Scientist: The target is the YchJ-like middle NTF2-like domain-containing protein from Sutterella.

Target sequence: MLLVPKAKNLPKAKSSLSVGLCPCGSGRRFADCCGVYLSGGSQALGAPTPEALMRSRYSAYACGDDAYVLATWAPETRPSRLFEPGEARPKWMKLKVLGHSTAADGQSGEVHFRAVARTAHGALKMEEHSHFRRDEEGHWLYVSGEVLGT

Starting binder: MKLSELAKKNAIILLKKMYKKAGMKISEKELEEILEELNDKKKREEVMKKLKKQVEKMGDNDIMLYYIKLKIVLYPQ

The two are predicted to dock like this:
Amino acid sequence: MLLVPKAKNLPKAKSSLSVGLCPCGSGRRFADCCGVYLSGGSQALGAPTPEALMRSRYSAYACGDDAYVLATWAPETRPSRLFEPGEARPKWMKLKVLGHSTAADGQSGEVHFRAVARTAHGALKMEEHSHFRRDEEGHWLYVSGEVLGT
Amino acid sequence: MKLSELAKKNAIILLKKMYKKAGMKISEKELEEILEELNDKKKREEVMKKLKKQVEKMGDNDIMLYYIKLKIVLYPQ
Repeated sequence: MLLVPKAKNLPKAKSSLSVGLCPCGSGRRFADCCGVYLSGGSQALGAPTPEALMRSRYSAYACGDDAYVLATWAPETRPSRLFEPGEARPKWMKLKVLGHSTAADGQSGEVHFRAVARTAHGALKMEEHSHFRRDEEGHWLYVSGEVLGT
Repeated sequence: MKLSELAKKNAIILLKKMYKKAGMKISEKELEEILEELNDKKKREEVMKKLKKQVEKMGDNDIMLYYIKLKIVLYPQ
């Protein structure tokens, strides 16, 4: 009979993501998907496409890795912080990528997605068309997004 | 930084939904005045802090969800 971990002894979900499915909903294990980029080291900032970057940023939001989210944000649009100290955060539950493209010159791209989060006040459904560009070193960065269907 | 035209359009929609759910009327002139304040980075933070307190006092989950969406529209992710 498998022991059921008690809540107080259960490893935090964020620290155990390396053994489970990726939060981004790709169906791949985290360590083989977004974890490649979120683990840091030489592959930080190394997401190879706008879609891969968007998925990794979603996973970073889901696990509270603000440093990764800010590091992958284009400097011209980057906020100083994502959340005030103690601010309640949406718990992201589902991501669906609806479309993505890269411009012919390979220097900009777009991702269209839907996401669902749980909040203390109910489900938050978001749809966004996000814009990405390469920096001078060839890294993909998030620039801006248009929130659709308010 | 100033709001894009899409962000302004979405903010108008969300503000109208918030007022309607609260049982309150808002004129187009009043909406424009709120949008001008939201377009100014310094005033935006002050307005959003005041709005949050008002929405919290109402205790309505739908209004709070509209507030959360408004924050996302105004502070790009």

Colleague: All structures and outcomes here come from a computer model, so real binding may differ.

Scientist: The first round changes binder N to M at position 10. Does that sacrifice binding strength?

Colleague: No, predicted strength improves greatly, and this becomes the parent. In helix 1, N10 hydrogen-bonds to the backbone of target V147 and touches T150. Methionine instead lies against target V147 and G149, suggesting this strand suits a flexible nonpolar chain. The binder also shifts, bringing its E45 to target S80 and its K52 to target E87.

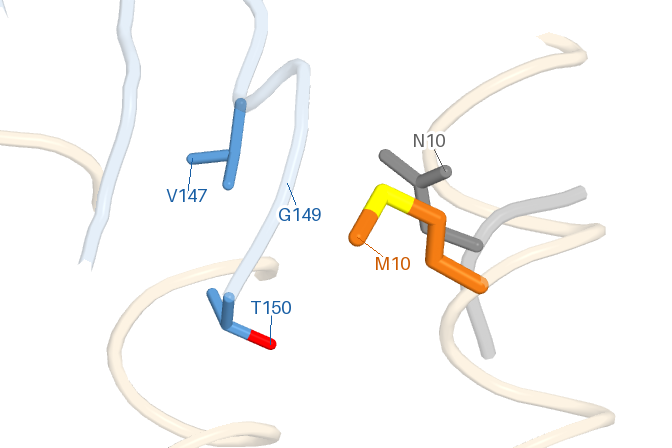
N to M at position 10 near target V147, G149 and T150, with the old side chain gray, the new orange and target residues blue. Here and below, any dashes link polar atoms that lie close in one sampled model; the text follows the consensus of the predictions, so the two can differ.

Scientist: Take K to R at position 69 with K to E at position 71. Gain, loss or neutral?

Colleague: A large predicted loss. In helix 4, K69 touches target L124 and T150, while K71 binds the target's L82 backbone and forms a salt bridge with E87. The variant docks differently, with R69 taking over that bridge and E71 meeting target T119, A120 and H121. Reversing the charge beside an acid may contribute, but neither mutation is isolated.

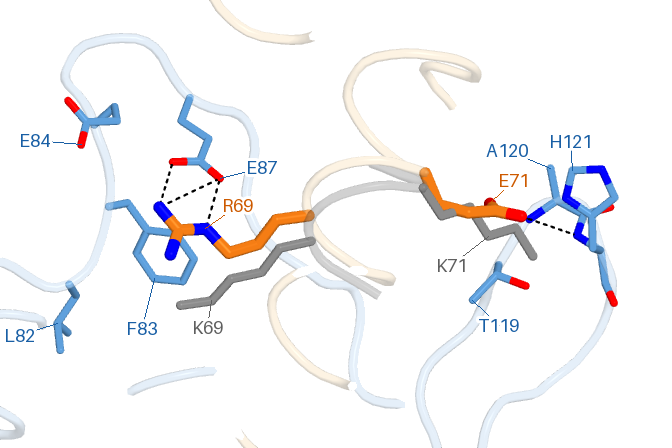
K to R at position 69 and K to E at position 71, old binder overlaid on the new pose, with target F83, E87 and H121.

Scientist: With L to Y at position 6, does the binder hold on any differently?

Colleague: Yes, its predicted hold is far weaker. L6 only grazes target E146, V147 and L148. Tyrosine presses against them and hydrogen-bonds to the V147 backbone, but binder M10 loses V147. The ring may crowd out a more useful neighbor.

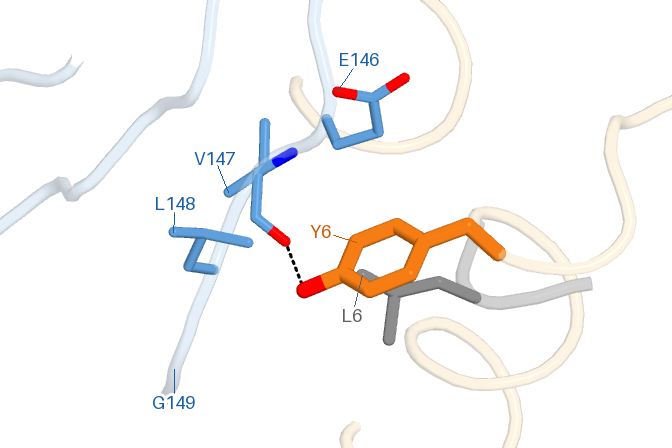
L to Y at position 6 beside target E146, V147 and L148.

Scientist: Does K to E at position 52 with Q to Y at position 77 cost strength?

Colleague: Yes, a great deal, in the prediction. Position 52, in helix 3, now puts a negative charge near target E87. The terminal Q77 uses its backbone to hydrogen-bond with target R57, E128 and Y142. Tyrosine nestles among target Y61, W73 and W92 but lacks those bonds, and the binder shifts. Either mutation could be responsible.

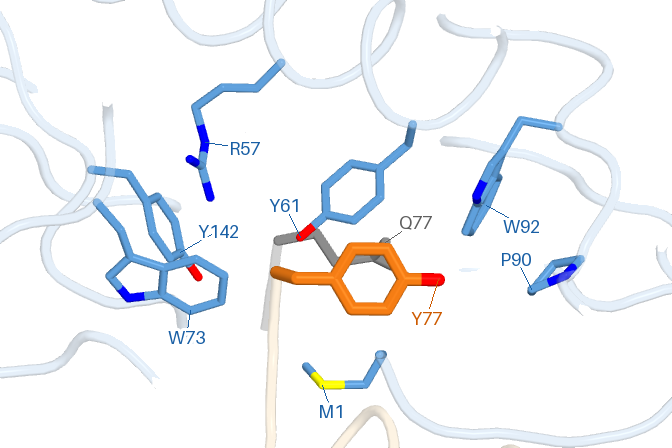
Q to Y at position 77 with target R57, Y61, W73, W92 and Y142.

Scientist: How would you label P to L at position 76?

Colleague: A large computed loss. P76, in the binder's tail, rests against target E128, G145 and V147, and its backbone bonds to Y142. With leucine, the model cannot place the binder reliably. Proline's rigid ring may hold the tail in shape.

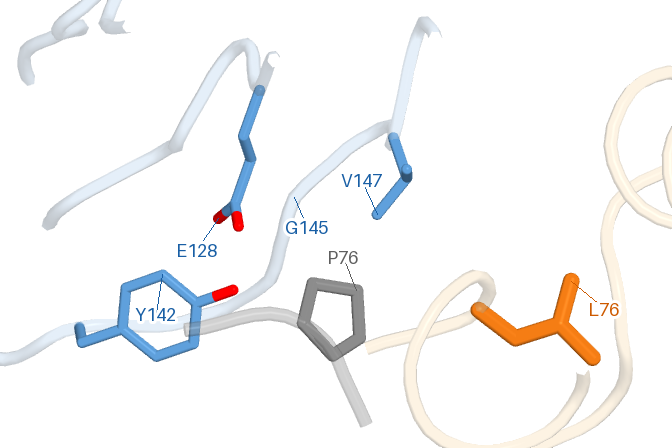
P to L at position 76, overlaid on the parent's pose, with target E128, Y142, G145 and V147.

Scientist: If we swap in M to Q at position 1 and K to L at position 71, does the grip change?

Colleague: Yes, it is predicted to loosen sharply. The binder reorients, and its first residue moves from target T77 to E84. Leucine cannot reproduce K71's bonds to target L82 and E87 and finds no lasting partner. That is a plausible cause, though the mutations come together.

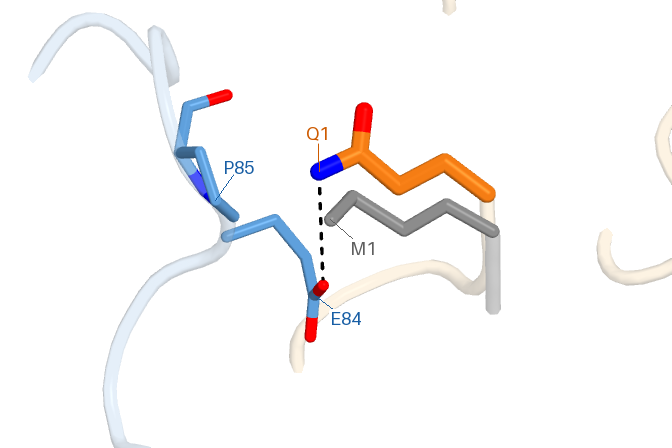
M to Q at position 1, old binder overlaid on the new pose, with target E84 and P85.

Scientist: Is strength sacrificed by K to S at position 69?

Colleague: Yes, modelled strength falls steeply. Lysine reaches target L124 and the T150 backbone, whereas serine, in a different pose, bonds to the backbone of target A120 and H121. Lysine's reach may help set the orientation, though length alone seems insufficient, since the arginine variant also reorients.

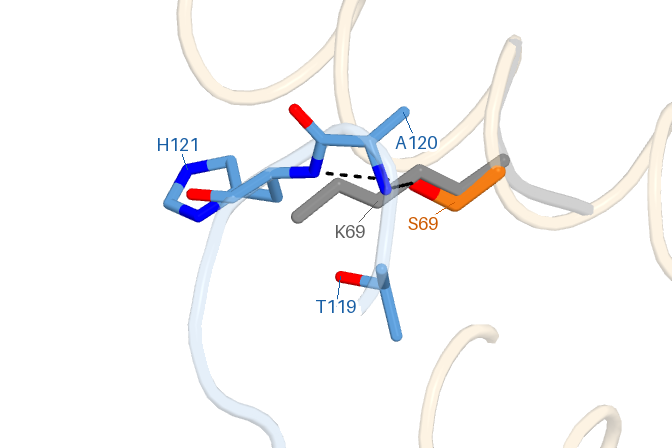
K to S at position 69, old binder overlaid on the new pose, with target T119, A120 and H121.

Scientist: Gain, loss or neutral for N to D at position 61 with P to I at position 76?

Colleague: A large predicted loss, with altered docking. N61, in helix 4, hydrogen-bonds to target H121, and P76 seats the tail. Neither replacement keeps a stable contact. The result echoes leucine at 76, but aspartate may contribute too.

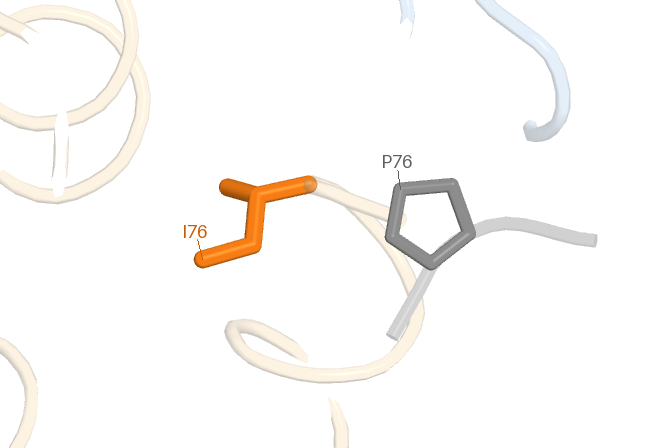
P to I at position 76, old binder overlaid on the new pose, with no target residue close enough to draw.

Scientist: Does the hold change with E to T at position 45 and K to Y at position 71?

Colleague: Yes, it is expected to be far poorer, and no dependable pose emerges. In the parent, E45 hydrogen-bonds to the side chain and backbone of target S80, and K71 pairs with target E87. Threonine is shorter and tyrosine uncharged, so both attachments to that loop may be lost.

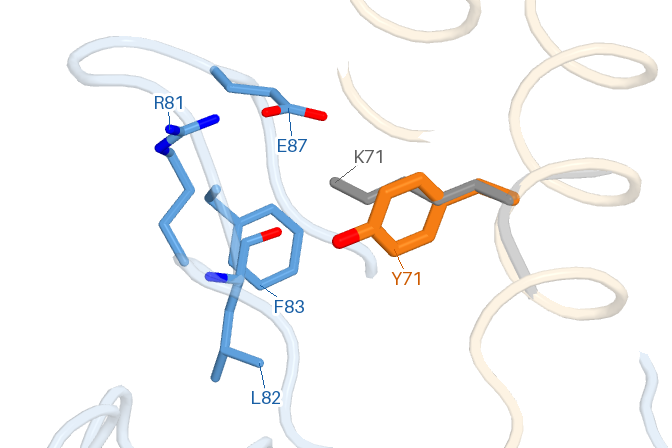
K to Y at position 71, overlaid on the parent's pose, with target R81, L82, F83 and E87.

Scientist: Does V to A at position 73 give up strength?

Colleague: Yes, heavily, by prediction. Valine in helix 4 sits against target V147, which alanine hardly reaches. Binder M10 also loses target V147 and G149, while binder L6 moves onto them. V73 and M10 seem to work as one hydrophobic cluster.

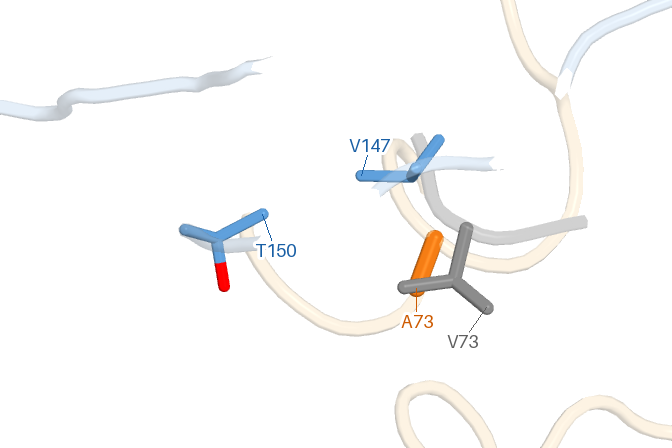
V to A at position 73 near target V147 and T150.

Scientist: What label does L to I at position 65 get?

Colleague: A large loss in predicted binding. Leucine in helix 4 touches target G122. Isoleucine adds target H121, yet binder M10 comes away from target V147. Branching next to the backbone may disturb the helix, but the local contacts don't explain so large a drop.

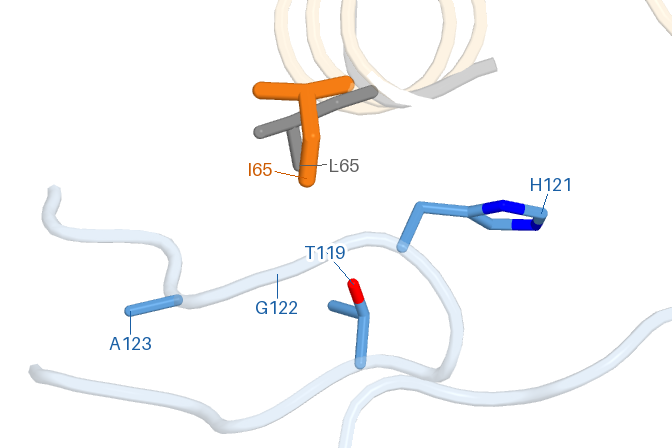
L to I at position 65 near target H121 and G122.

Scientist: Does I to L at position 68 alter the hold?

Colleague: Not really; it is predicted to be about the same, so the parent stays. Both side chains meet target T119 from helix 4, and leucine adds L124, although binder E45 loses its bonds to target S80. Either nonpolar shape seems acceptable.

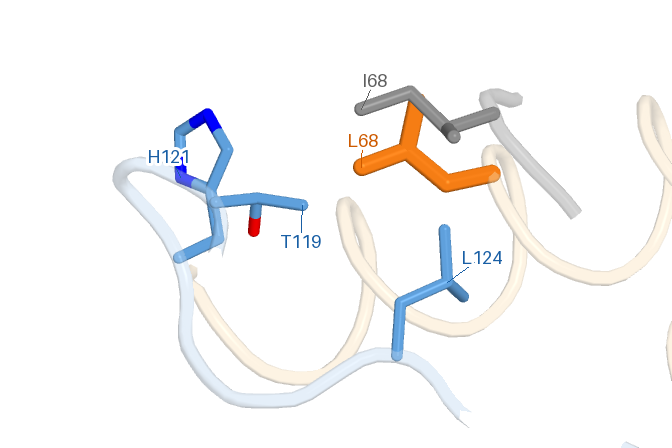
I to L at position 68 with target T119, H121 and L124.

Scientist: Does K to E at position 52, alone, sacrifice strength?

Colleague: Yes, computed strength drops sharply, even without the mutation at 77. Lysine lies against target E87, whereas glutamate has no consistent partner, and binder K69 loses target L124. Repulsion from the acidic loop is the likely reason.

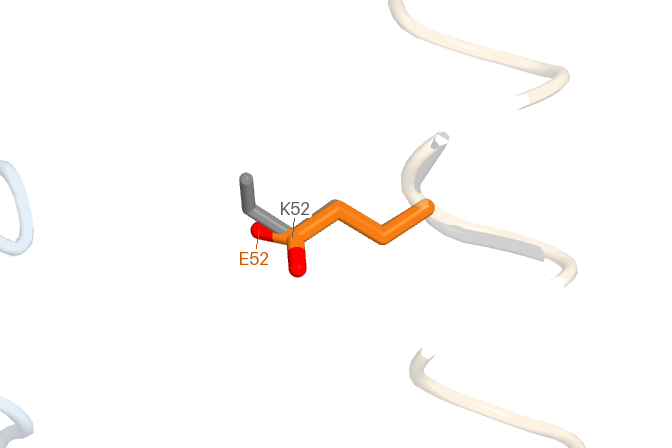
K to E at position 52, old binder overlaid on the new pose, with no target residue close enough to draw.

Scientist: Label E to P at position 5 with L to F at position 65.

Colleague: A predicted gain, making this the new parent. Position 5 stays clear of the target with either residue. Where leucine touches only target G122, phenylalanine spreads across H121, G122, A123 and L124. Binder K41 and N61 also gain bonds to the backbone of target P75 and H121 respectively, while binder P76 loses its bond to target Y142. The broad ring is the likelier contributor, but proline might help by shaping the start of helix 1.

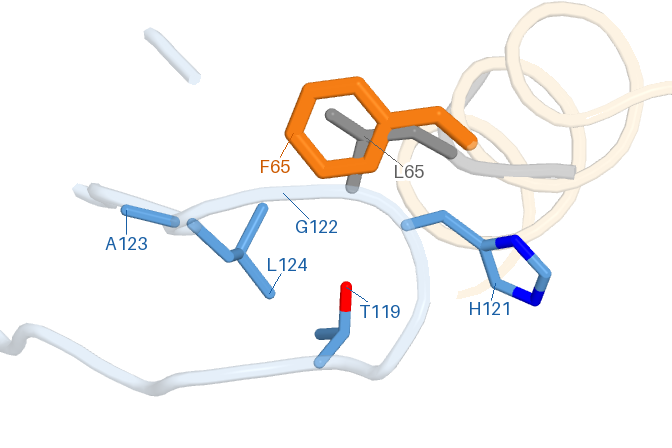
L to F at position 65 with target H121, G122, A123 and L124.

Scientist: Is the grip different with K to R at position 52 and M to L at position 64?

Colleague: Not really, in the model, and we keep the parent. Arginine retains lysine's contacts with target E84 and E87 and adds a salt bridge to E87. Leucine, like methionine, leans on target H121. Both preserve the chemistry, and the extra bridge brings no evident net benefit.

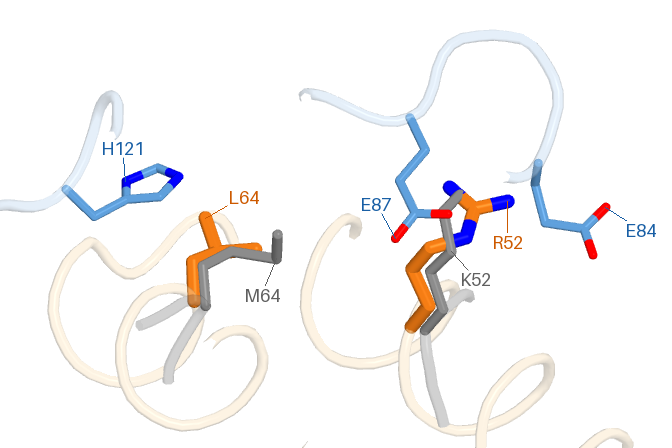
K to R at position 52 and M to L at position 64, with target E84, E87 and H121.

Scientist: Does K to E at position 57 cost any strength?

Colleague: No, predicted strength is preserved, though the mutation isn't carried forward. Neither residue engages the target, which probably explains why helix 3 tolerates charge reversal here but not at 52.

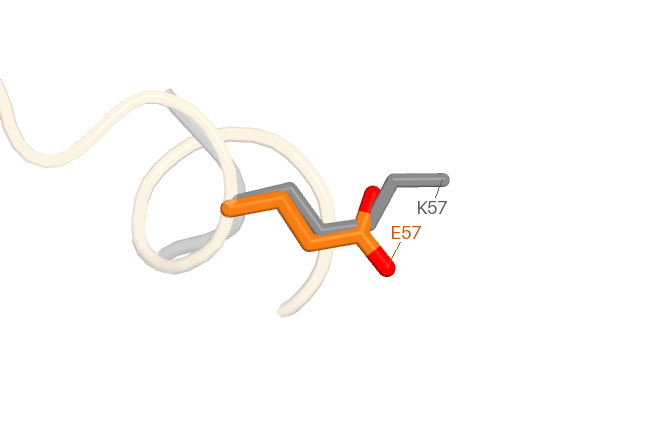
K to E at position 57, with no target residue close enough to draw.

Scientist: Is P to D at position 76 a gain, a loss or neutral?

Colleague: A large predicted loss, with the binder's placement uncertain. Proline fits against target E128, G145 and V147. Aspartate would bring a like charge near E128, but uncharged leucine also fares badly, so losing proline's shape is the simpler explanation.

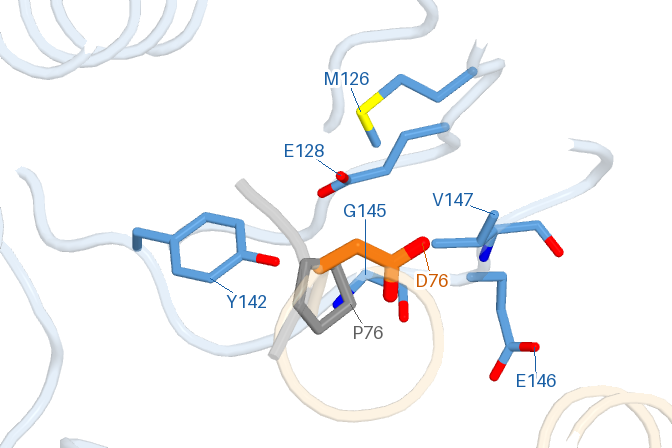
P to D at position 76, overlaid on the parent's pose, with target E128, G145 and V147.

Scientist: With F to P at position 65 and Y to I at position 67, does it hold differently?

Colleague: Yes, far less well, by prediction. Of phenylalanine's contacts, proline keeps only target H121, and binder N61 loses its bonds to that histidine. Position 67 gives up a faint touch on target E87. Proline may distort helix 4 as well as shrink the contact, though its effect isn't isolated.

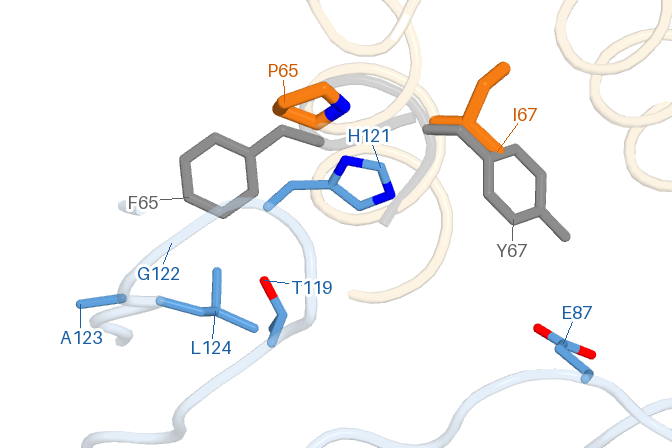
F to P at position 65 and Y to I at position 67, with target E87 and H121 through L124.

Scientist: Do E to Q at position 45 and Y to F at position 75 sacrifice strength?

Colleague: Yes, predicted strength falls, though less steeply. Glutamine still bonds to target S80, but its backbone partner switches from S80 to R81. In the tail, phenylalanine loses tyrosine's contact with target P79, and binder K41 loses its bonds to the backbone of target P75 and R78. Glutamate's charge or tyrosine's hydroxyl may help organize this patch.

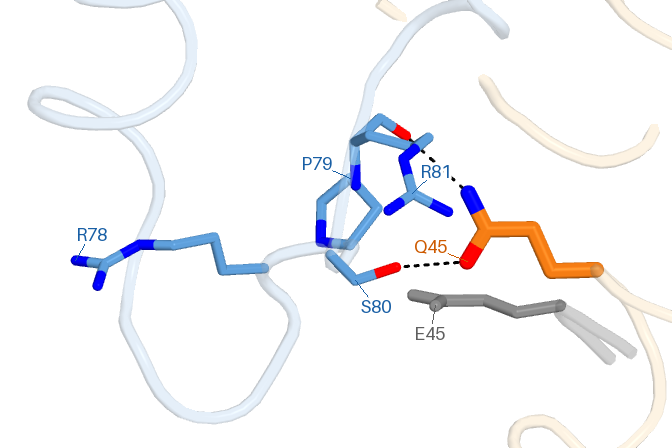
E to Q at position 45 with target R78, P79, S80 and R81.

Scientist: Which design is best overall?

Colleague: The one carrying E to P at position 5, N to M at position 10 and L to F at position 65. It is predicted to bind far better than the start, with a confidently modelled interface.

Its sequence: MKLSPLAKKMAIILLKKMYKKAGMKISEKELEEILEELNDKKKREEVMKKLKKQVEKMGDNDIMFYYIKLKIVLYPQ

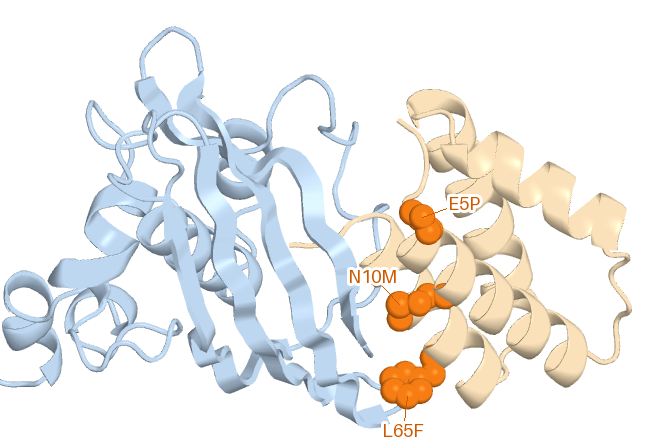
The whole final complex, target pale blue and binder pale orange, with side chains that differ from the start as orange spheres.

Scientist: What does this target want from a binder?

Colleague: The predictions favor nonpolar cover for the strand around target V147, supplied by binder M10, V73 and P76, with Q77 anchoring the tail through its backbone. Along target T119 to L124, they favor N61's hydrogen bonds, isoleucine or leucine at 68 and probably phenylalanine at 65. The loop from target S80 to E87 suits a positive residue at 52 and, judging from paired mutations, lysine at 71 and glutamate at 45.

They disfavor tyrosine at 6, an acid at 52, isoleucine at 65, shortening K69 or V73, and replacing P76. Extra contacts at one position can come at the expense of better ones elsewhere.